Nanobody design against a minor tail protein

A tryptophan lies in one strand of the site studied here, in the company of a tyrosine, a leucine, two arginines and a glycine-rich stretch. The site belongs to the minor tail protein of Nocardioides marmoriginsengisoli, and the binder was a 125-residue nanobody. All structures and binding effects below were predicted, and none is an experimental observation.

Target sequence: MGWDGNSSSDGYTPFTPVWTAAGGSPAIGSGGALSMRYNVQPGNLVTVDFYMLLGTTGLNIGTGTWTFTLPVPALNSPSSNIARGNIWFRDVSASLDYPTGFVILPTASTLNIRGLSGTGTSTLLGSTAPVVPAAGDWISGQFTYEAAA

Starting nanobody: DVQLVESGGGLVQPGGSLRLSCAASGRTVSSDTMGWFRQAPGKEREFVVAIHRGFILNDAVSLEGRFTISRDNAKNTVYLQINSLRPEDTAVYYCASSRRNTWEGVVSVSDYDYWGQGTLVTVSS

The two are predicted to dock like this:
Amino acid sequence: MGWDGNSSSDGYTPFTPVWTAAGGSPAIGSGGALSMRYNVQPGNLVTVDFYMLLGTTGLNIGTGTWTFTLPVPALNSPSSNIARGNIWFRDVSASLDYPTGFVILPTASTLNIRGLSGTGTSTLLGSTAPVVPAAGDWISGQFTYEAAA
Amino acid sequence: DVQLVESGGGLVQPGGSLRLSCAASGRTVSSDTMGWFRQAPGKEREFVVAIHRGFILNDAVSLEGRFTISRDNAKNTVYLQINSLRPEDTAVYYCASSRRNTWEGVVSVSDYDYWGQGTLVTVSS
């Protein structure tokens, strides 16, 4: 019994996360995108495709660490507080890739992205890391976590 | 061999709504990046909204979320729903298709390979 039964046309459910930062009120800007689509699989596994493209006019990246909401509440325990998968950040103006990110689940309803600096640091994606995010930069990835129920 | 044919343009009153259609042949709307652009008199063609790699890119700031893209894969057709129409929305609206396979944005005219002829939307002053 697959997740693509008779639901949406591609078997995924779209979800727009709420983007917050430690300070300020982030806004994606003209021509940007902030989107997830997800699939709930047997065993209460949730797979998420994540895409974020920073726009231009009206872009506000806030200050500090970025937090995003999850589509389905996570089982947030020591054994499942890191989602499986990968997050890629591209600094477009510098033509640099930061391909080593992964998702952590600090609460049952939110995520942060860690590891983009590639040095084993605890640095979280935000207004200064892995570099200062700018218009045209993008984040893409896929990750899987266990749902709370 | 690729054709994009827009329809649904016309004269509308301020505050009204309009749905534009873009029928595609030679390309598959479910697998291509499909976008809408518009060109007002005396202005450059500007990005409105697109479906790119399964995600929606939109210019919500300048267009205030009044424009929504959707698709019907069975009819190989893409739609643009325009709500709360204003006189400044008067423009020729173009459907476009891109073969770009990248995560970078496709919001520029040069990012698109195929174009329709356009359909005129006139919002009365």

Residues are numbered sequentially along each chain, without an antibody numbering scheme. The starting nanobody, which could not be placed on the target with confidence, served as the first lead.

Design 1. G to S at position 105 was evaluated for its effect on binding, and the prediction was favorable. A defined complex emerged, with this CDR3 serine resting against target L53. Serine is less flexible than glycine and may have steadied the loop. This design became the current lead.

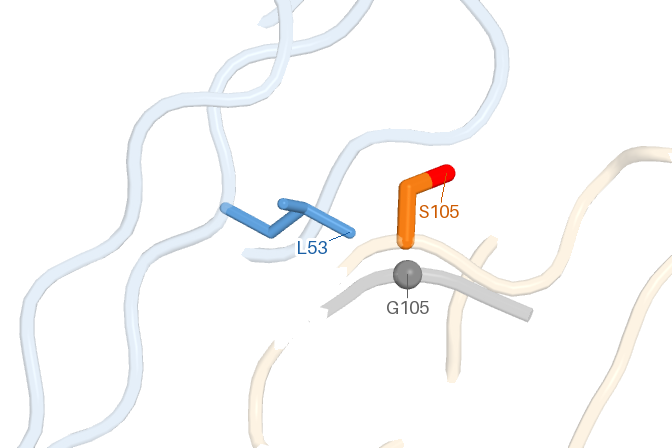
G to S at position 105 beside target L53, with the old residue gray, the new one orange and the target's residues blue. These views use one predicted model apiece and draw its polar contacts as dashes; a bond that most other predictions lack is treated as absent in the text.

Design 2. Predicted affinity following E to S at position 104 turned out far lower. The CDR3 glutamate had formed a salt bridge with target R90 and lain against target V92 and W138. Serine has neither its charge nor its reach, which probably explains why no reliable pose remained.

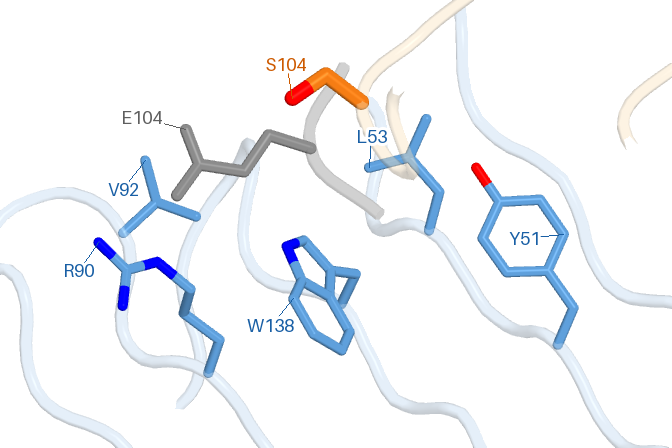
E to S at position 104, with target R90, V92 and W138.

Design 3. I to T at position 51 was, by computation, a heavy loss for binding. This CDR2 isoleucine had no steady contact with the target, so the contacts do not explain why the pose became uncertain. A hydrophobic side chain may be needed here to support the loop from within.

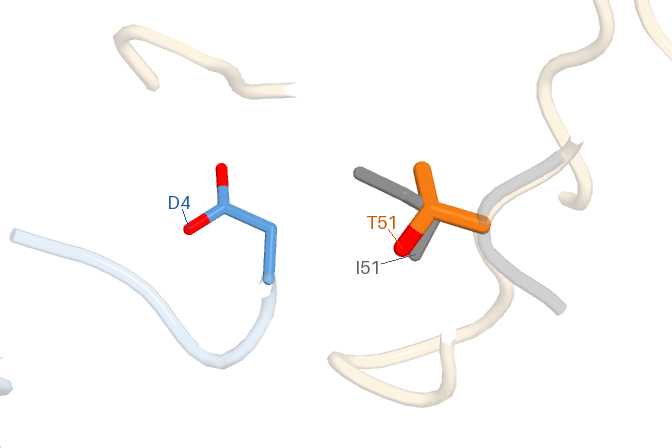
I to T at position 51, overlaid on the earlier pose near target D4.

Design 4. When L to P at position 57, N to T at position 58 and E to S at position 104 were introduced together, modelled binding was greatly weakened and the pose was no longer dependable. In CDR2, L57 had leaned on target L53, while N58 had made backbone hydrogen bonds with target G31 and G32. Proline could distort that pairing, but the mutation at 104 had already been damaging alone.

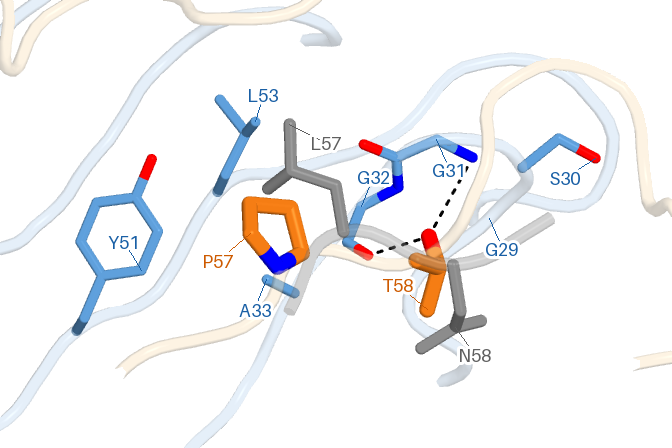
L to P at position 57 and N to T at position 58, with target G31, G32 and L53.

Design 5. Against the current lead, G to I at position 54, L to S at position 57 and E to I at position 104 were predicted to bind far more weakly, with no settled pose. Binder G54 had only grazed target W3. Serine offers target L53 little hydrophobic surface and isoleucine cannot pair with target R90, although the separate effects were unresolved.

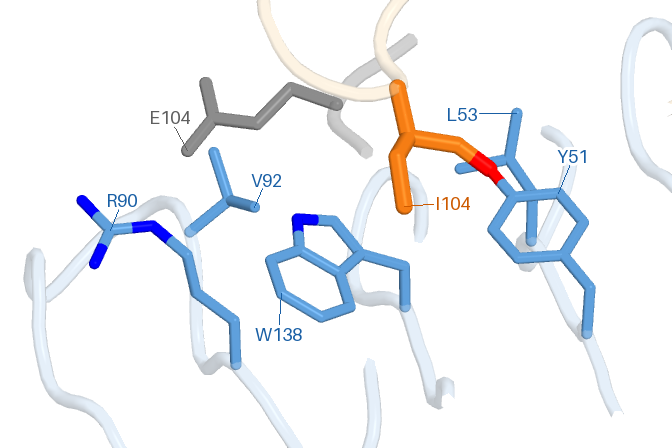
E to I at position 104, with target R90, V92 and W138.

Design 6. L to F at position 57 was assessed alone, and the computed verdict was strongly unfavorable. The leucine had met target L53, whereas the phenylalanine variant could not be placed reliably. Hydrophobicity was apparently insufficient, perhaps because a rigid ring fits this spot poorly.

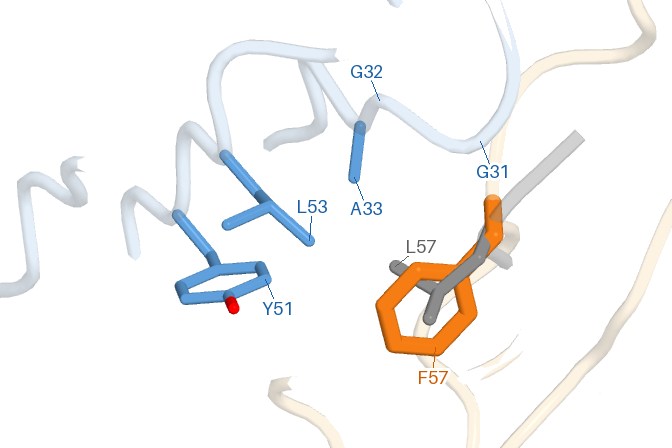
L to F at position 57, with target A33, Y51 and L53.

Design 7. Predicted affinity after F to H at position 55 and N to Q at position 58 came out higher. Like the phenylalanine, the CDR2 histidine lay against target S35, M36, R37, D49 and Y51, but it also hydrogen-bonded to S35 and D49, plausibly suiting this partly polar patch. Q58 kept the backbone bonds to target G31 and G32. Elsewhere, binder H52 settled against target Y51, and binder E104 exchanged its packing on target W138 for a hydrogen bond. Both mutations entered the current lead, and neither could be credited alone.

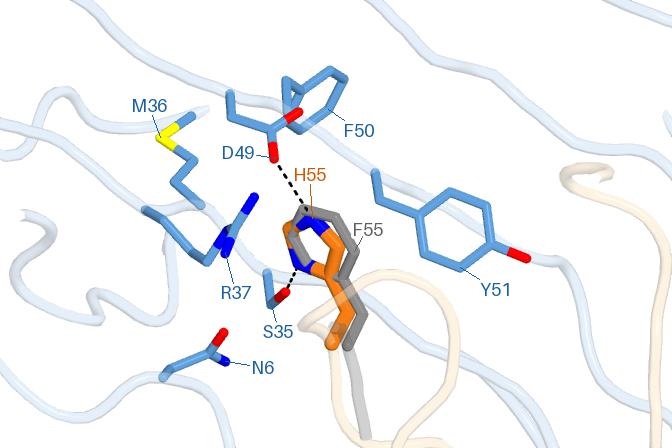
F to H at position 55, with target S35, R37, D49 and Y51.

Design 8. G to Y at position 54 with I to N at position 56 amounted to a large predicted setback, leaving no trustworthy pose. In the current lead, the G54 backbone hydrogen-bonded to target N6, and I56 brushed target G32 and A33. Tyrosine may have crowded a turn that relied on glycine, though the asparagine could also have contributed.

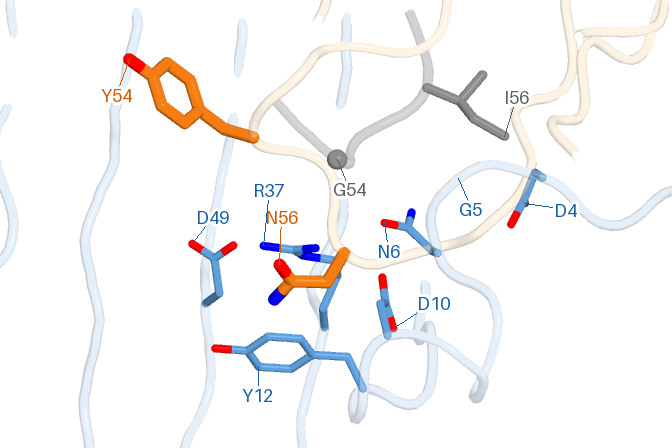
G to Y at position 54 and I to N at position 56, overlaid on the earlier pose near target N6, R37 and D49.

Design 9. With G to E at position 54 and I to F at position 56 introduced, modelled binding was sharply weakened. The bond to target N6 and the light contact with target G32 and A33 gave way to an uncertain pose. These side chains differed chemically from the previous pair, suggesting that the loss of glycine was the shared problem.

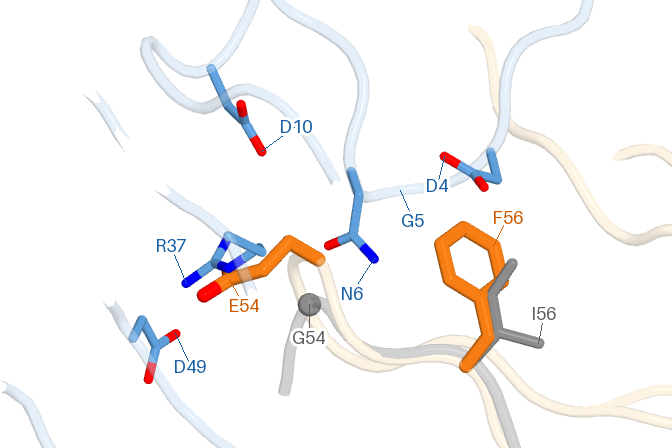
G to E at position 54 and I to F at position 56, overlaid on the earlier pose near target N6, D10 and R37.

Design 10. Relative to the current lead, I to K at position 51, H to E at position 55 and D to G at position 59 were computed to be much weaker, without a credible pose. Binder I51 had just reached target G5, and binder D59 had skimmed target S30 and G31. Glutamate at 55 would replace a hydrogen-bonding ring with a negative charge beside target D49, and lysine would put a charge at hydrophobic position 51. Either could have been responsible.

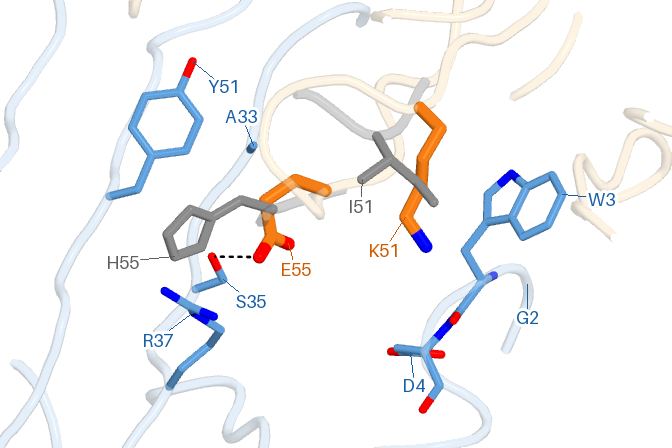
I to K at position 51 and H to E at position 55, with target D4, S35, R37 and Y51.

Design 11. H to Y at position 55 and E to L at position 104 were evaluated together, and the prediction was markedly unfavorable, with no clear placement. Leucine could reproduce neither the salt bridge to target R90 nor the hydrogen bond to target W138. The longer tyrosine may also have missed the histidine's bonds to target S35 and D49.

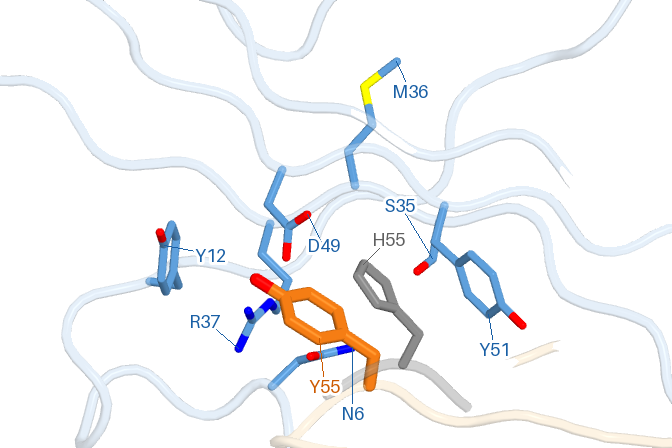
H to Y at position 55, overlaid on the earlier pose near target S35, D49 and Y51.

Design 12. Following I to L at position 51, I to R at position 56 and L to M at position 57, expected affinity rose. Binder L51 made no steady target contact, R56 lightly touched target S35 as well as G32 and A33, and M57 preserved the packing on target L53. Binder H55 lost its contact with target M36. These small shifts did not explain the gain, although leucine and methionine both conserved aliphatic character. All three mutations passed into the current lead.

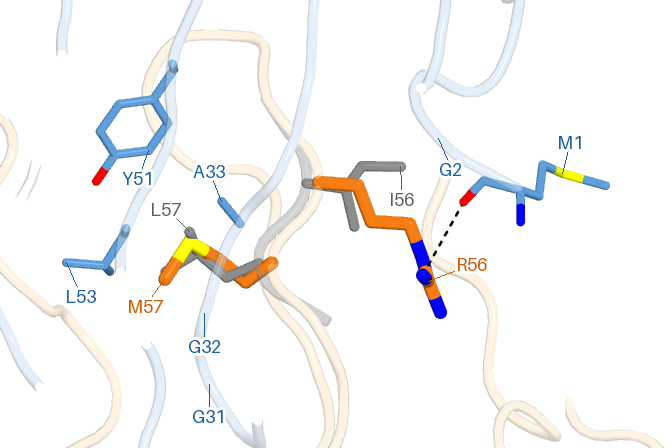
I to R at position 56 and L to M at position 57, with target G32, A33 and L53.

Design 13. R to V at position 53, G to V at position 54 and D to S at position 59 made for a severe computed loss, and the pose became doubtful. Binder R53 and G54 had only brushed target R37, and D59 had been equally marginal at target S30 and G31. With so little contact at stake, the branched valines may instead have altered the shape of CDR2.

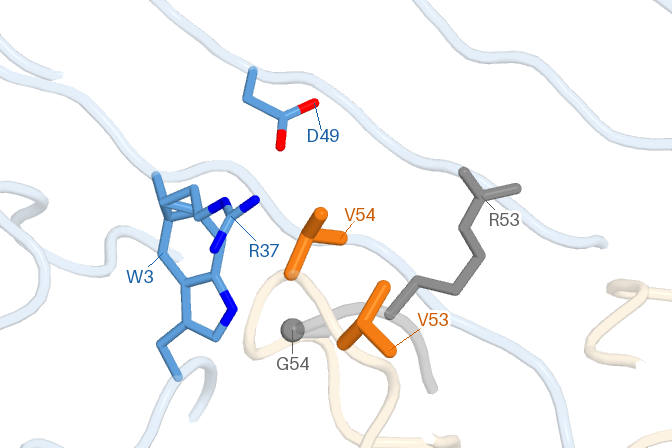
R to V at position 53 and G to V at position 54, overlaid on the earlier pose near target W3, R37 and D49.

Design 14. Introducing H to W at position 55 and W to F at position 103 greatly weakened predicted binding, although a pose was retained. W55 reached target W3 and M36 but lacked the hydrogen bonds to target S35 and D49. In CDR3, F103 still lay against target Y51, W138 and S140, but lost the tryptophan's side-chain bond to S140 and backbone bond to Y51. Framework R71 lost its salt bridge to target D10, along with its proximity to the like-charged target R37. New contacts with target D4 and G31 apparently could not offset the missing polar interactions.

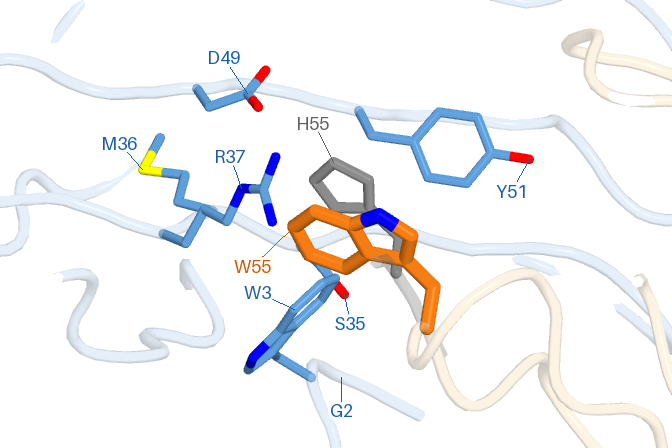
H to W at position 55, with target W3, S35, D49 and Y51.

Design 15. Compared with the current lead, G to D at position 54 was modelled as far weaker and yielded no reliable pose. The glycine had scarcely met target R37, and an acid offered no evident benefit near that positive charge. This isolated mutation supported the inference that the loop needs glycine's small size or backbone freedom.

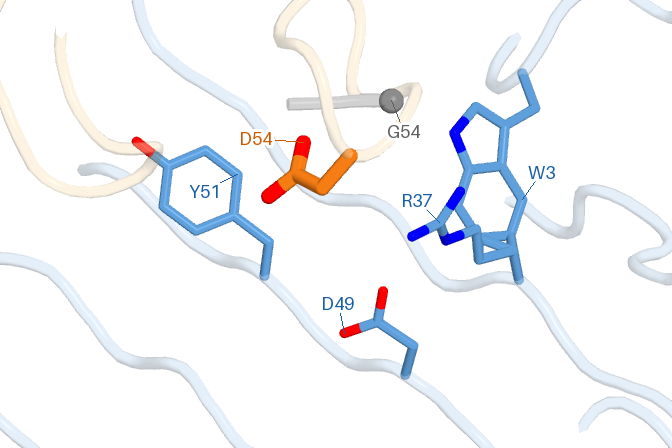
G to D at position 54, overlaid on the earlier pose near target R37 and D49.

Design 16. D to G at position 59 was examined alone, and the prediction was favorable. Where the aspartate had skimmed target S30 and G31, glycine formed a backbone hydrogen bond with G31. Binder Q58 gained a bond to the backbone of target G29, and binder H55 gained packing on target M36 and F50. Removing the side chain probably let the backbones approach more closely, suggesting that the other mutations had caused the loss in design 10. The mutation was kept.

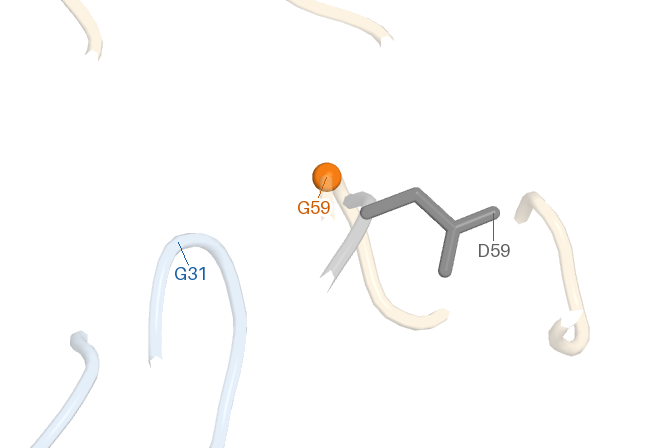
D to G at position 59, with target G31.

Design 16 was the best overall, with a confidently modelled interface and far better predicted binding than the start. It carried L51, H55, R56, M57, Q58, G59 and S105.

Final nanobody: DVQLVESGGGLVQPGGSLRLSCAASGRTVSSDTMGWFRQAPGKEREFVVALHRGHRMQGAVSLEGRFTISRDNAKNTVYLQINSLRPEDTAVYYCASSRRNTWESVVSVSDYDYWGQGTLVTVSS

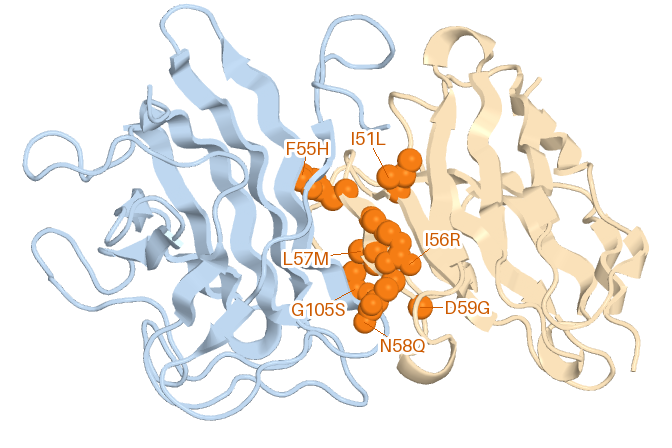
The final complex, with the target pale blue, the binder pale orange and the side chains that differ from the start as orange spheres.

For this target, the predictions favored a CDR2 with a compact, hydrogen-bonding ring at 55 facing target S35 and D49, a flexible hydrophobic residue at 57 against target L53, and backbone pairing of 58 and a glycine at 59 with target G29 to G32. In CDR3 they favored serine over glycine at 105, tryptophan at 103 against target Y51, W138 and S140, and glutamate at 104 paired with target R90. Binder H52, V61, R71 and V107 completed the modelled interface. The predictions argued against replacing glycine at 54, placing a polar residue at 51 or an aromatic ring at 57, and removing the charge at 104. Larger rings at 55 and phenylalanine at 103 also fared poorly, though only in combination with other mutations.